Researcher: The target is a dehydrogenase from Spongiibacteraceae.

Target sequence: MQSRNEYFYQLFSELQKQCKDKVAGHLGHSEESNEQLLNDLDTLLKQFGQKTDYVDLGGDILQRIISHYPDITPLMHRDLLWFCGGQCLHYLGDEELERYQLIEERYFQAEAANYREIRAQAFGMH

Starting minibinder: MKKVDKLYKYFILFIIELAIKFKDKMSEDMKDHYLSVLNQFKNKFPDDPLYEEVKKTIDYLKE

Predicted starting complex, target first:
Amino acid sequence: MQSRNEYFYQLFSELQKQCKDKVAGHLGHSEESNEQLLNDLDTLLKQFGQKTDYVDLGGDILQRIISHYPDITPLMHRDLLWFCGGQCLHYLGDEELERYQLIEERYFQAEAANYREIRAQAFGMH
Amino acid sequence: MKKVDKLYKYFILFIIELAIKFKDKMSEDMKDHYLSVLNQFKNKFPDDPLYEEVKKTIDYLKE
């Protein structure tokens, strides 16, 4: 069973892997910018699900990727934009926002819920 | 002082609604996420009309 927290932690972990892969094998980004991005992702994963303001750091990371890393942006899962909220919400469409709200409501109403399964149902995947 | 845009305000209202409605069904990590979201708003927009409702919701989640 995958909890809501485990689902989003996995998505950030996958984003971290993509960032590491792109930095290791590629041109067009400064070493300083890449180090800061990777350090911030490591910090976020250490803070994840704890009594910290980790959502603020998460949102800053996503916006930095969108603004400065167009090769990573398409690999970033859009669910992370909903999770972080704030200015990240502007990258989501009205239909996506409606479905994310539905997922949240359904997850609270389900006993022993699998977040990935509830998400698939809301976006019409089986 | 920065103003909250409409979309972010709508998101905060949704978070408040669900926190009040489903507090007893929230795991600790879900409460921590909602608190992180609500604290982000509270700290960045202390002059917004939602400030007091956000504060009340934070206190409610911590009960």

Modeller: All the structures and binding outcomes here are computed, and none is measured.

Researcher: The first trial makes His33→Val and Tyr34→Phe in the binder. His33 hydrogen-bonds to the target's Arg4 and Phe83 backbone, and Tyr34 to its Glu104. Is predicted binding weaker or stronger?

Modeller: Much weaker. Val33 only grazes the target, while Phe34 still rests on target Phe108. Losing the histidine's bonds and packing is a plausible cause, though the edits aren't tested separately.

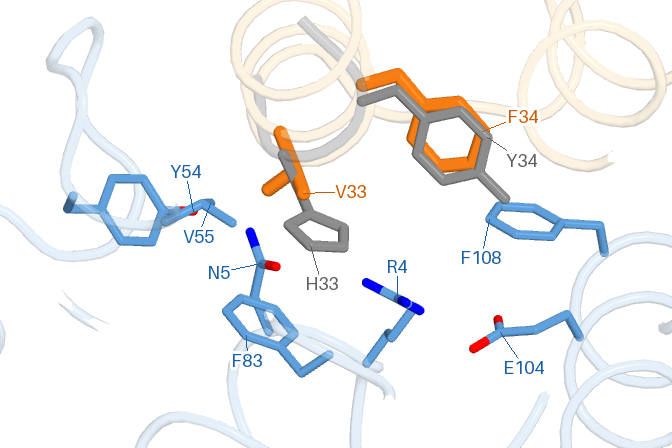
His33→Val and Tyr34→Phe near target Arg4, Phe83, Glu104 and Phe108, with old side chains gray, new ones orange and target residues blue. Throughout, dashed lines are the polar contacts of just the one model drawn; a bond that most other predictions lack is treated as absent in the text.

Researcher: Are Met30→Glu and Ser36→Gln likely to hurt? Met30 lies against the target's Arg4, Tyr107 and Phe108, and Ser36 bonds to its backbone at Thr52, Tyr54 and Val55.

Modeller: No, they are predicted to help, and both carry forward. Glu30 keeps those neighbours and adds a hydrogen bond to Tyr107, and its negative charge probably suits Arg4. Gln36 lies along target Asp53 to Val55, still bonding to backbone. Either edit could be responsible.

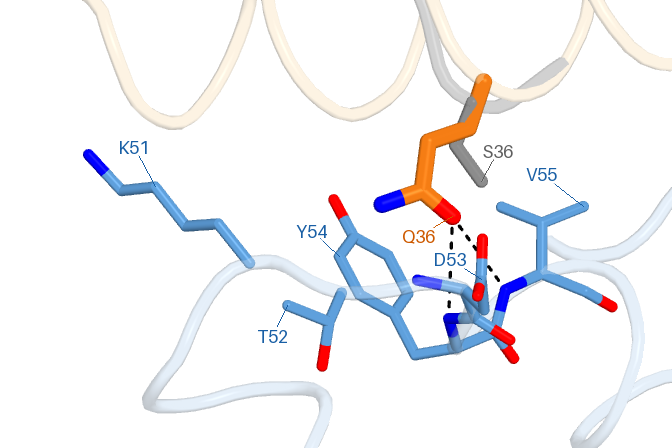
Ser36→Gln beside target residues Lys51 to Val55.

Researcher: Would Tyr10→Phe with Glu28→Asp be predicted to bind weaker or stronger than the best design so far? Tyr10 has no stable contact, and Glu28 just brushes target Lys51.

Modeller: Probably neither; the predictions are roughly equal. The replacements are just as uninvolved, which may explain it, and they aren't kept.

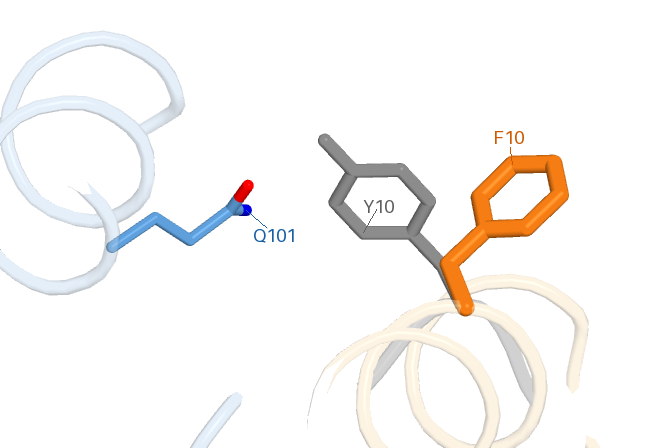
Tyr10→Phe with target Gln101.

Researcher: Is binding gained or reduced with Phe11→Arg and Phe22→Glu? Phe11 sits against the target's Trp82, Gly85 and Leu89, and Phe22 against its Phe108 and Gln109.

Modeller: Reduced, in the prediction. Arg11 bonds to the target backbone but brings positive charge into a largely nonpolar site near target Arg4. Glu22 loses Gln109. Both sites may prefer a ring.

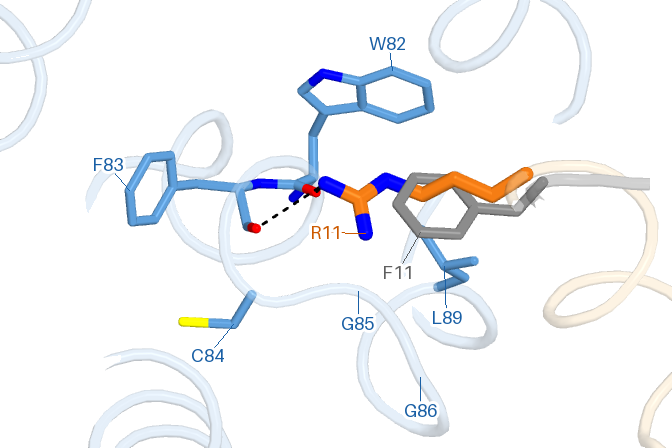
Phe11→Arg among target Trp82, Phe83, Gly85 and Leu89.

Researcher: Weaker or stronger with Leu7→Gln, Tyr10→His, Tyr34→Gln and Lys44→Asn? Leu7 touches the target's Leu89 and Leu97. Tyr34 now bonds to its Arg4 and Glu104 and touches Phe108. The other two have no lasting contact.

Modeller: Neither, as modelled, so nothing is kept. Gln7 retains only Leu97, Gln34 and His10 skim the target, and Asn44 stays free. The binder's Tyr34 hydrogen bonds seem dispensable.

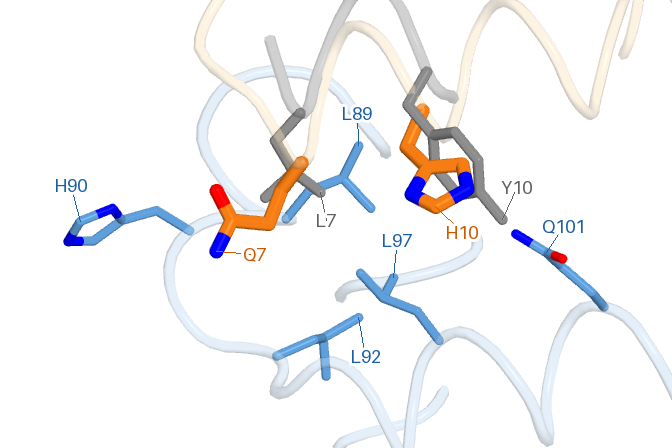
Leu7→Gln and Tyr10→His near target Leu89, Leu97 and Gln101.

Researcher: Should Val4→Tyr, Phe11→Ser, Glu30→Lys and Lys44→Arg hurt? Val4 touches target His90, Phe11 the Trp82 patch, and Glu30 the target's Arg4, Tyr107 and Phe108. Lys44 is free.

Modeller: Yes, they are predicted to hurt badly. The complex can't be placed reliably, so new contacts are unknown. Serine would leave the Trp82 patch uncovered and Lys30 might repel target Arg4, but no single edit can be blamed.

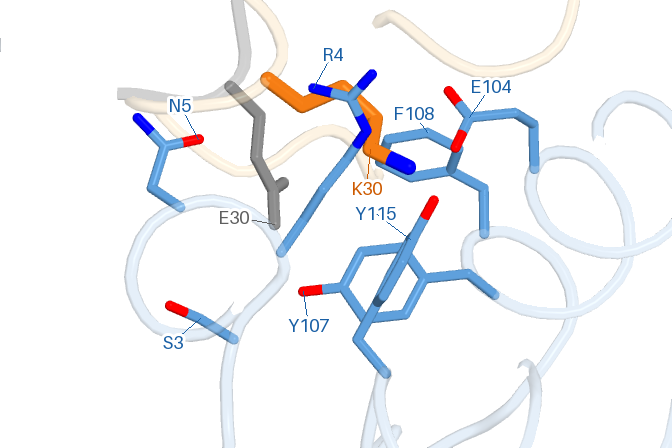
Glu30→Lys, overlaid on the earlier design's pose, near target Arg4, Tyr107 and Phe108.

Researcher: Would a Phe11→His, Leu18→Phe variant be expected to bind weaker or stronger? Phe11 covers the target's Trp82, Gly85 and Leu89, and Leu18 meets its Glu104, Glu105 and Phe108.

Modeller: Weaker, according to the prediction. His11 holds only Leu89, and Phe18 loses Phe108. A smaller, more polar ring at binder position 11 probably covers that patch poorly, though Phe18 may share the cost.

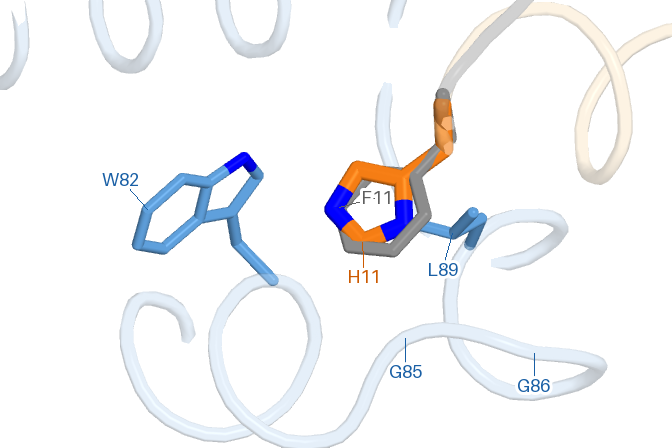
Phe11→His beside target Trp82, Gly85 and Leu89.

Researcher: Is binding gained or reduced with Val4→Leu and Lys21→Leu? Val4 rests on target His90, and Lys21 hardly reaches target Gln109.

Modeller: Neither; predicted binding is about unchanged. The leucines make no persistent contact, suggesting the old contacts matter little. Both are dropped.

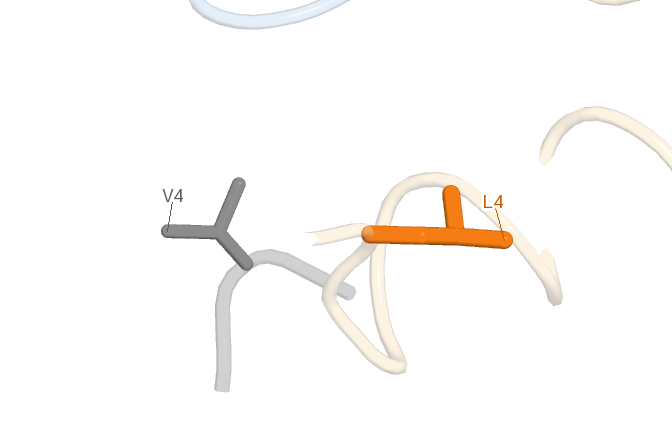
Val4→Leu, with the old binder overlaid on the new pose.

Researcher: Weaker or stronger with Leu7→Tyr and Val37→Met? Leu7 contacts the target's Leu89 and Leu97, and Val37 its Val55.

Modeller: Weaker, by prediction. Tyr7 leaves Leu89 and bonds to target Asp94, while Met37 adds target Cys84. The larger side chains may shift the fit, but the contacts give no clear explanation.

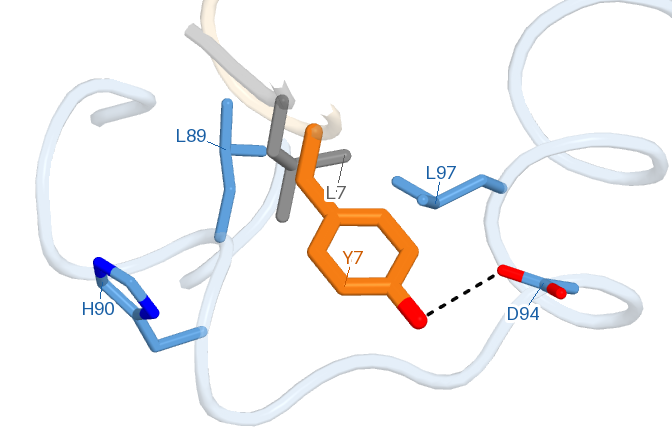
Leu7→Tyr near target Leu89, Asp94 and Leu97.

Researcher: Are Asp29→Met and Glu30→Arg likely to hurt? Asp29 forms a salt bridge with the target's Lys51 and a backbone bond to its Asn5. Glu30 sits by its Arg4 and bonds to Tyr107.

Modeller: Yes, a large loss is predicted. Met29 makes neither bond. Arg30 pairs with target Glu104, but loses Tyr107 and sits close to Arg4. Removing two acids beside positive target residues probably outweighs the new salt bridge.

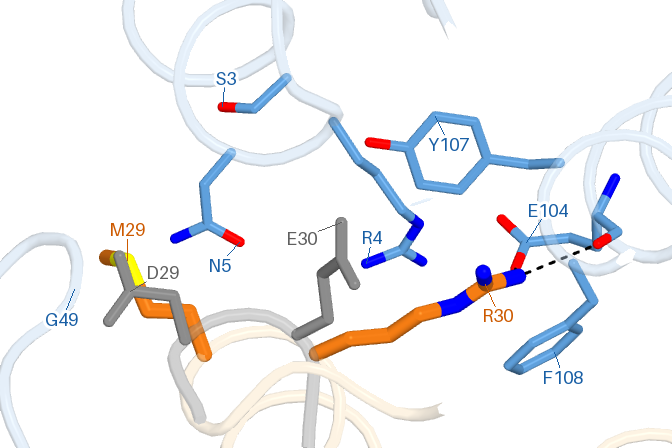
Asp29→Met and Glu30→Arg near target Arg4, Asn5, Glu104 and Tyr107.

Researcher: Would a variant with Phe11→Tyr, Phe14→Val, Phe22→Tyr and Gln40→Ile be predicted to bind weaker or stronger? On the target, Phe11 covers the Trp82 patch, and Phe14 spans Trp82, Gln101, Glu104 and Glu105. Phe22 meets Phe108 and Gln109, and Gln40 bonds to Asp56.

Modeller: Probably neither; it is modelled as roughly equal and isn't kept. Tyr11 bonds to the target's Trp82 backbone, Tyr22 bonds to its Gln109, and Ile40 lies against its Val55 and Asp56. Val14 reaches only Gln101, so gains and losses may cancel.

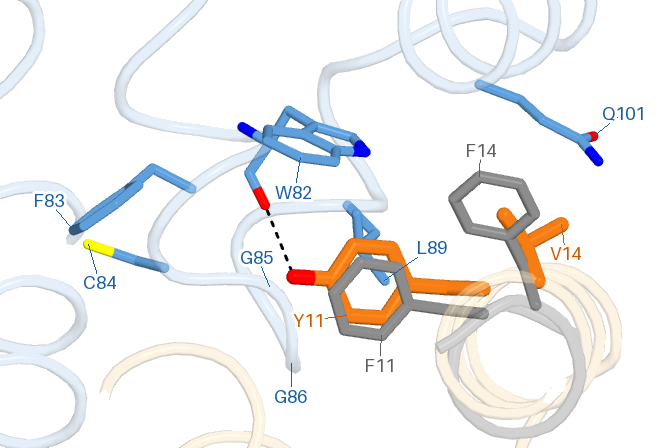
Phe11→Tyr and Phe14→Val near target Trp82, Leu89 and Gln101.

Researcher: Is binding gained or reduced with Phe11→Tyr, Phe22→Tyr, Tyr34→Phe and Gln40→Ile? Three start from the contacts just described, and Tyr34 bonds to the target's Arg4 and Glu104.

Modeller: Gained, in the prediction, making this the best design so far, with all four carried forward. Tyr11 bonds to the target's Trp82 and Phe83 backbone, and Tyr22 to its Glu105 and Gln109. Phe34 stays on target Phe108, and Ile40 meets Val55 and Asp56. The tyrosines plausibly add bonds without sacrificing ring packing. This differs from the previous trial only in keeping Phe14 and introducing Phe34, so one or both appear to matter.

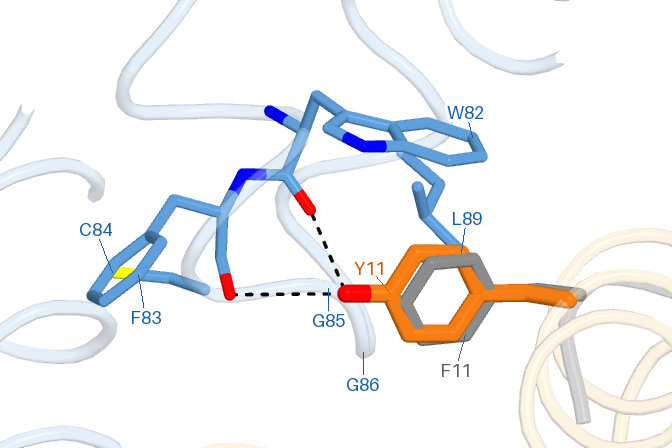
Phe11→Tyr among target Trp82, Phe83, Gly85 and Leu89.

Researcher: Weaker or stronger with Asp5→His, Leu7→Ile, Leu18→Gln and Phe34→Leu? On the target, Asp5 bonds to His90, and Leu7 touches Leu89, His90 and Leu97. Leu18 meets Glu104, Glu105 and Phe108, and Phe34 touches Phe108.

Modeller: Neither, as computed, so none is kept. His5 still touches His90, and Ile7 retains both target leucines. Gln18 trades packing for a bond to Glu105, and Leu34 only grazes target Arg4. These positions seem fairly tolerant.

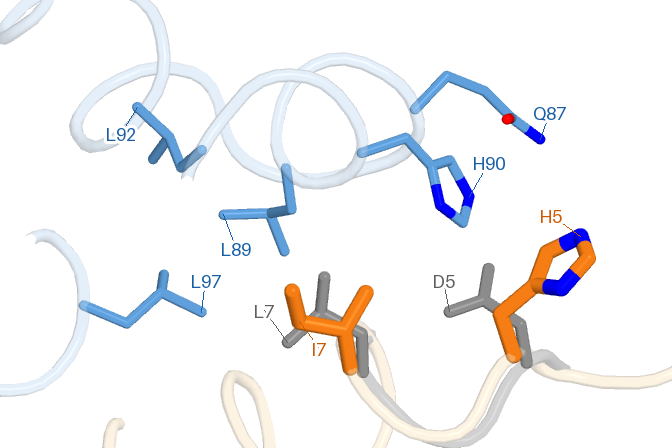
Asp5→His and Leu7→Ile near target Leu89, His90 and Leu97.

Researcher: Should Leu18→Arg and Phe34→Glu hurt? Both old residues touch the target's Phe108, and Leu18 also its Glu104 and Glu105.

Modeller: Yes, they are expected to hurt. Arg18 forms a salt bridge with Glu104 but approaches target Arg4, and Glu34 has no stable contact. Since neutral replacements are tolerated at both positions, charge may be the problem.

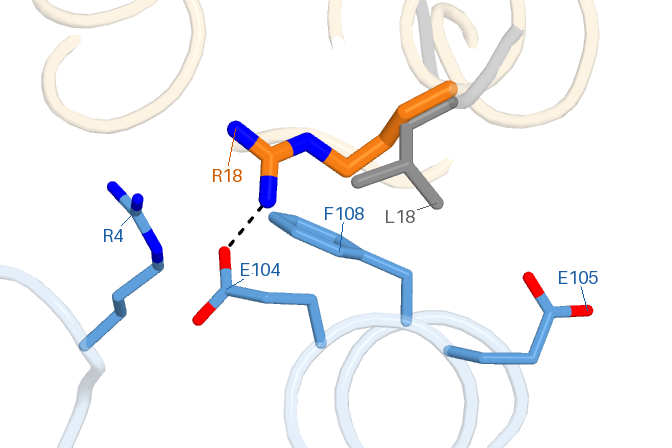
Leu18→Arg among target Arg4, Glu104, Glu105 and Phe108.

Researcher: Would Phe14→Arg with Lys21→Met be expected to bind weaker or stronger? Phe14 spans the target's Trp82, Gln101, Glu104 and Glu105, and Lys21 now forms a salt bridge with Glu105.

Modeller: Weaker, as modelled. Arg14 takes over the salt bridge but loses Trp82 and Glu104, while Met21 has no lasting contact. The charge pair apparently doesn't replace the ring's broad packing, though Met21 may contribute.

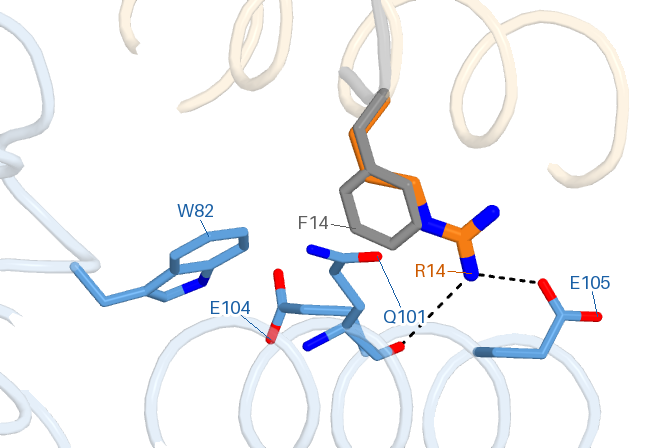
Phe14→Arg near target Trp82, Gln101, Glu104 and Glu105.

Researcher: Is binding gained or reduced with Tyr22→Phe, Lys25→Glu, Asp29→Glu and Glu30→Asn? On the target, Tyr22 bonds to Glu105 and Gln109, Lys25 to the Gln109 backbone, Asp29 to Asn5 and Lys51, and Glu30 to Tyr107.

Modeller: Greatly reduced, in the prediction. No dependable binding arrangement emerges, so there are no new contacts to read. Disturbing several neighbouring polar contacts at once may be too much.

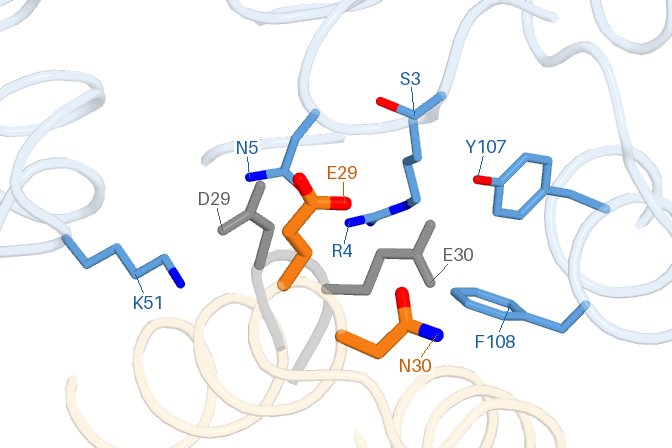
Asp29→Glu and Glu30→Asn, overlaid on the earlier design's pose, near target Arg4, Asn5, Lys51 and Tyr107.

Researcher: Which design is best overall?

Modeller: The one combining Met30→Glu and Ser36→Gln with Phe11→Tyr, Phe22→Tyr, Tyr34→Phe and Gln40→Ile. It is predicted to bind better than the start, with a confidently modelled interface.

Final binder: MKKVDKLYKYYILFIIELAIKYKDKMSEDEKDHFLQVLNIFKNKFPDDPLYEEVKKTIDYLKE

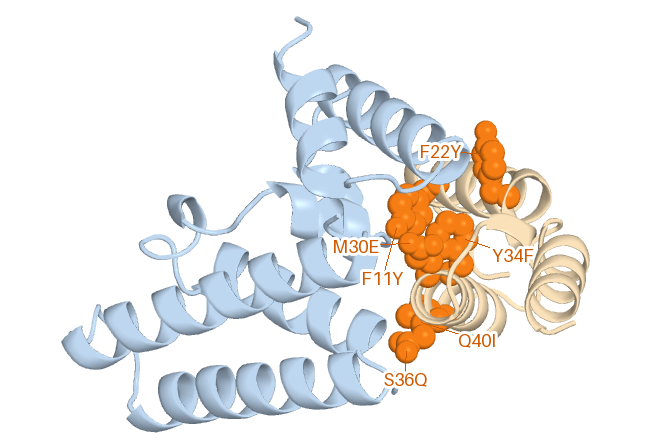
The final complex, with the target pale blue, the binder pale orange and side chains that differ from the start as orange spheres.

Researcher: What does this target want from a binder?

Modeller: The edits come in groups, so these preferences are inferred. On the binder's first helix, the predictions favor large aromatics: tyrosine at 11 against the target's Trp82 and Leu89, phenylalanine at 14 beside it, and tyrosine at 22 by its Phe108 and Gln109. On the second helix, they favor acids at 29 and 30 near target Lys51 and Arg4, with His33 bonding to Arg4 and the Phe83 backbone. Gln36, Val37 and Ile40 then line the target around Val55.

Binder positions 18 and 34 appear to accept several neutral side chains, while 10, 28 and 44 seem to matter little. The predictions argue against positive charge near target Arg4, especially at binder position 30, against small or charged replacements at 11, and against trading broad packing for a single salt bridge.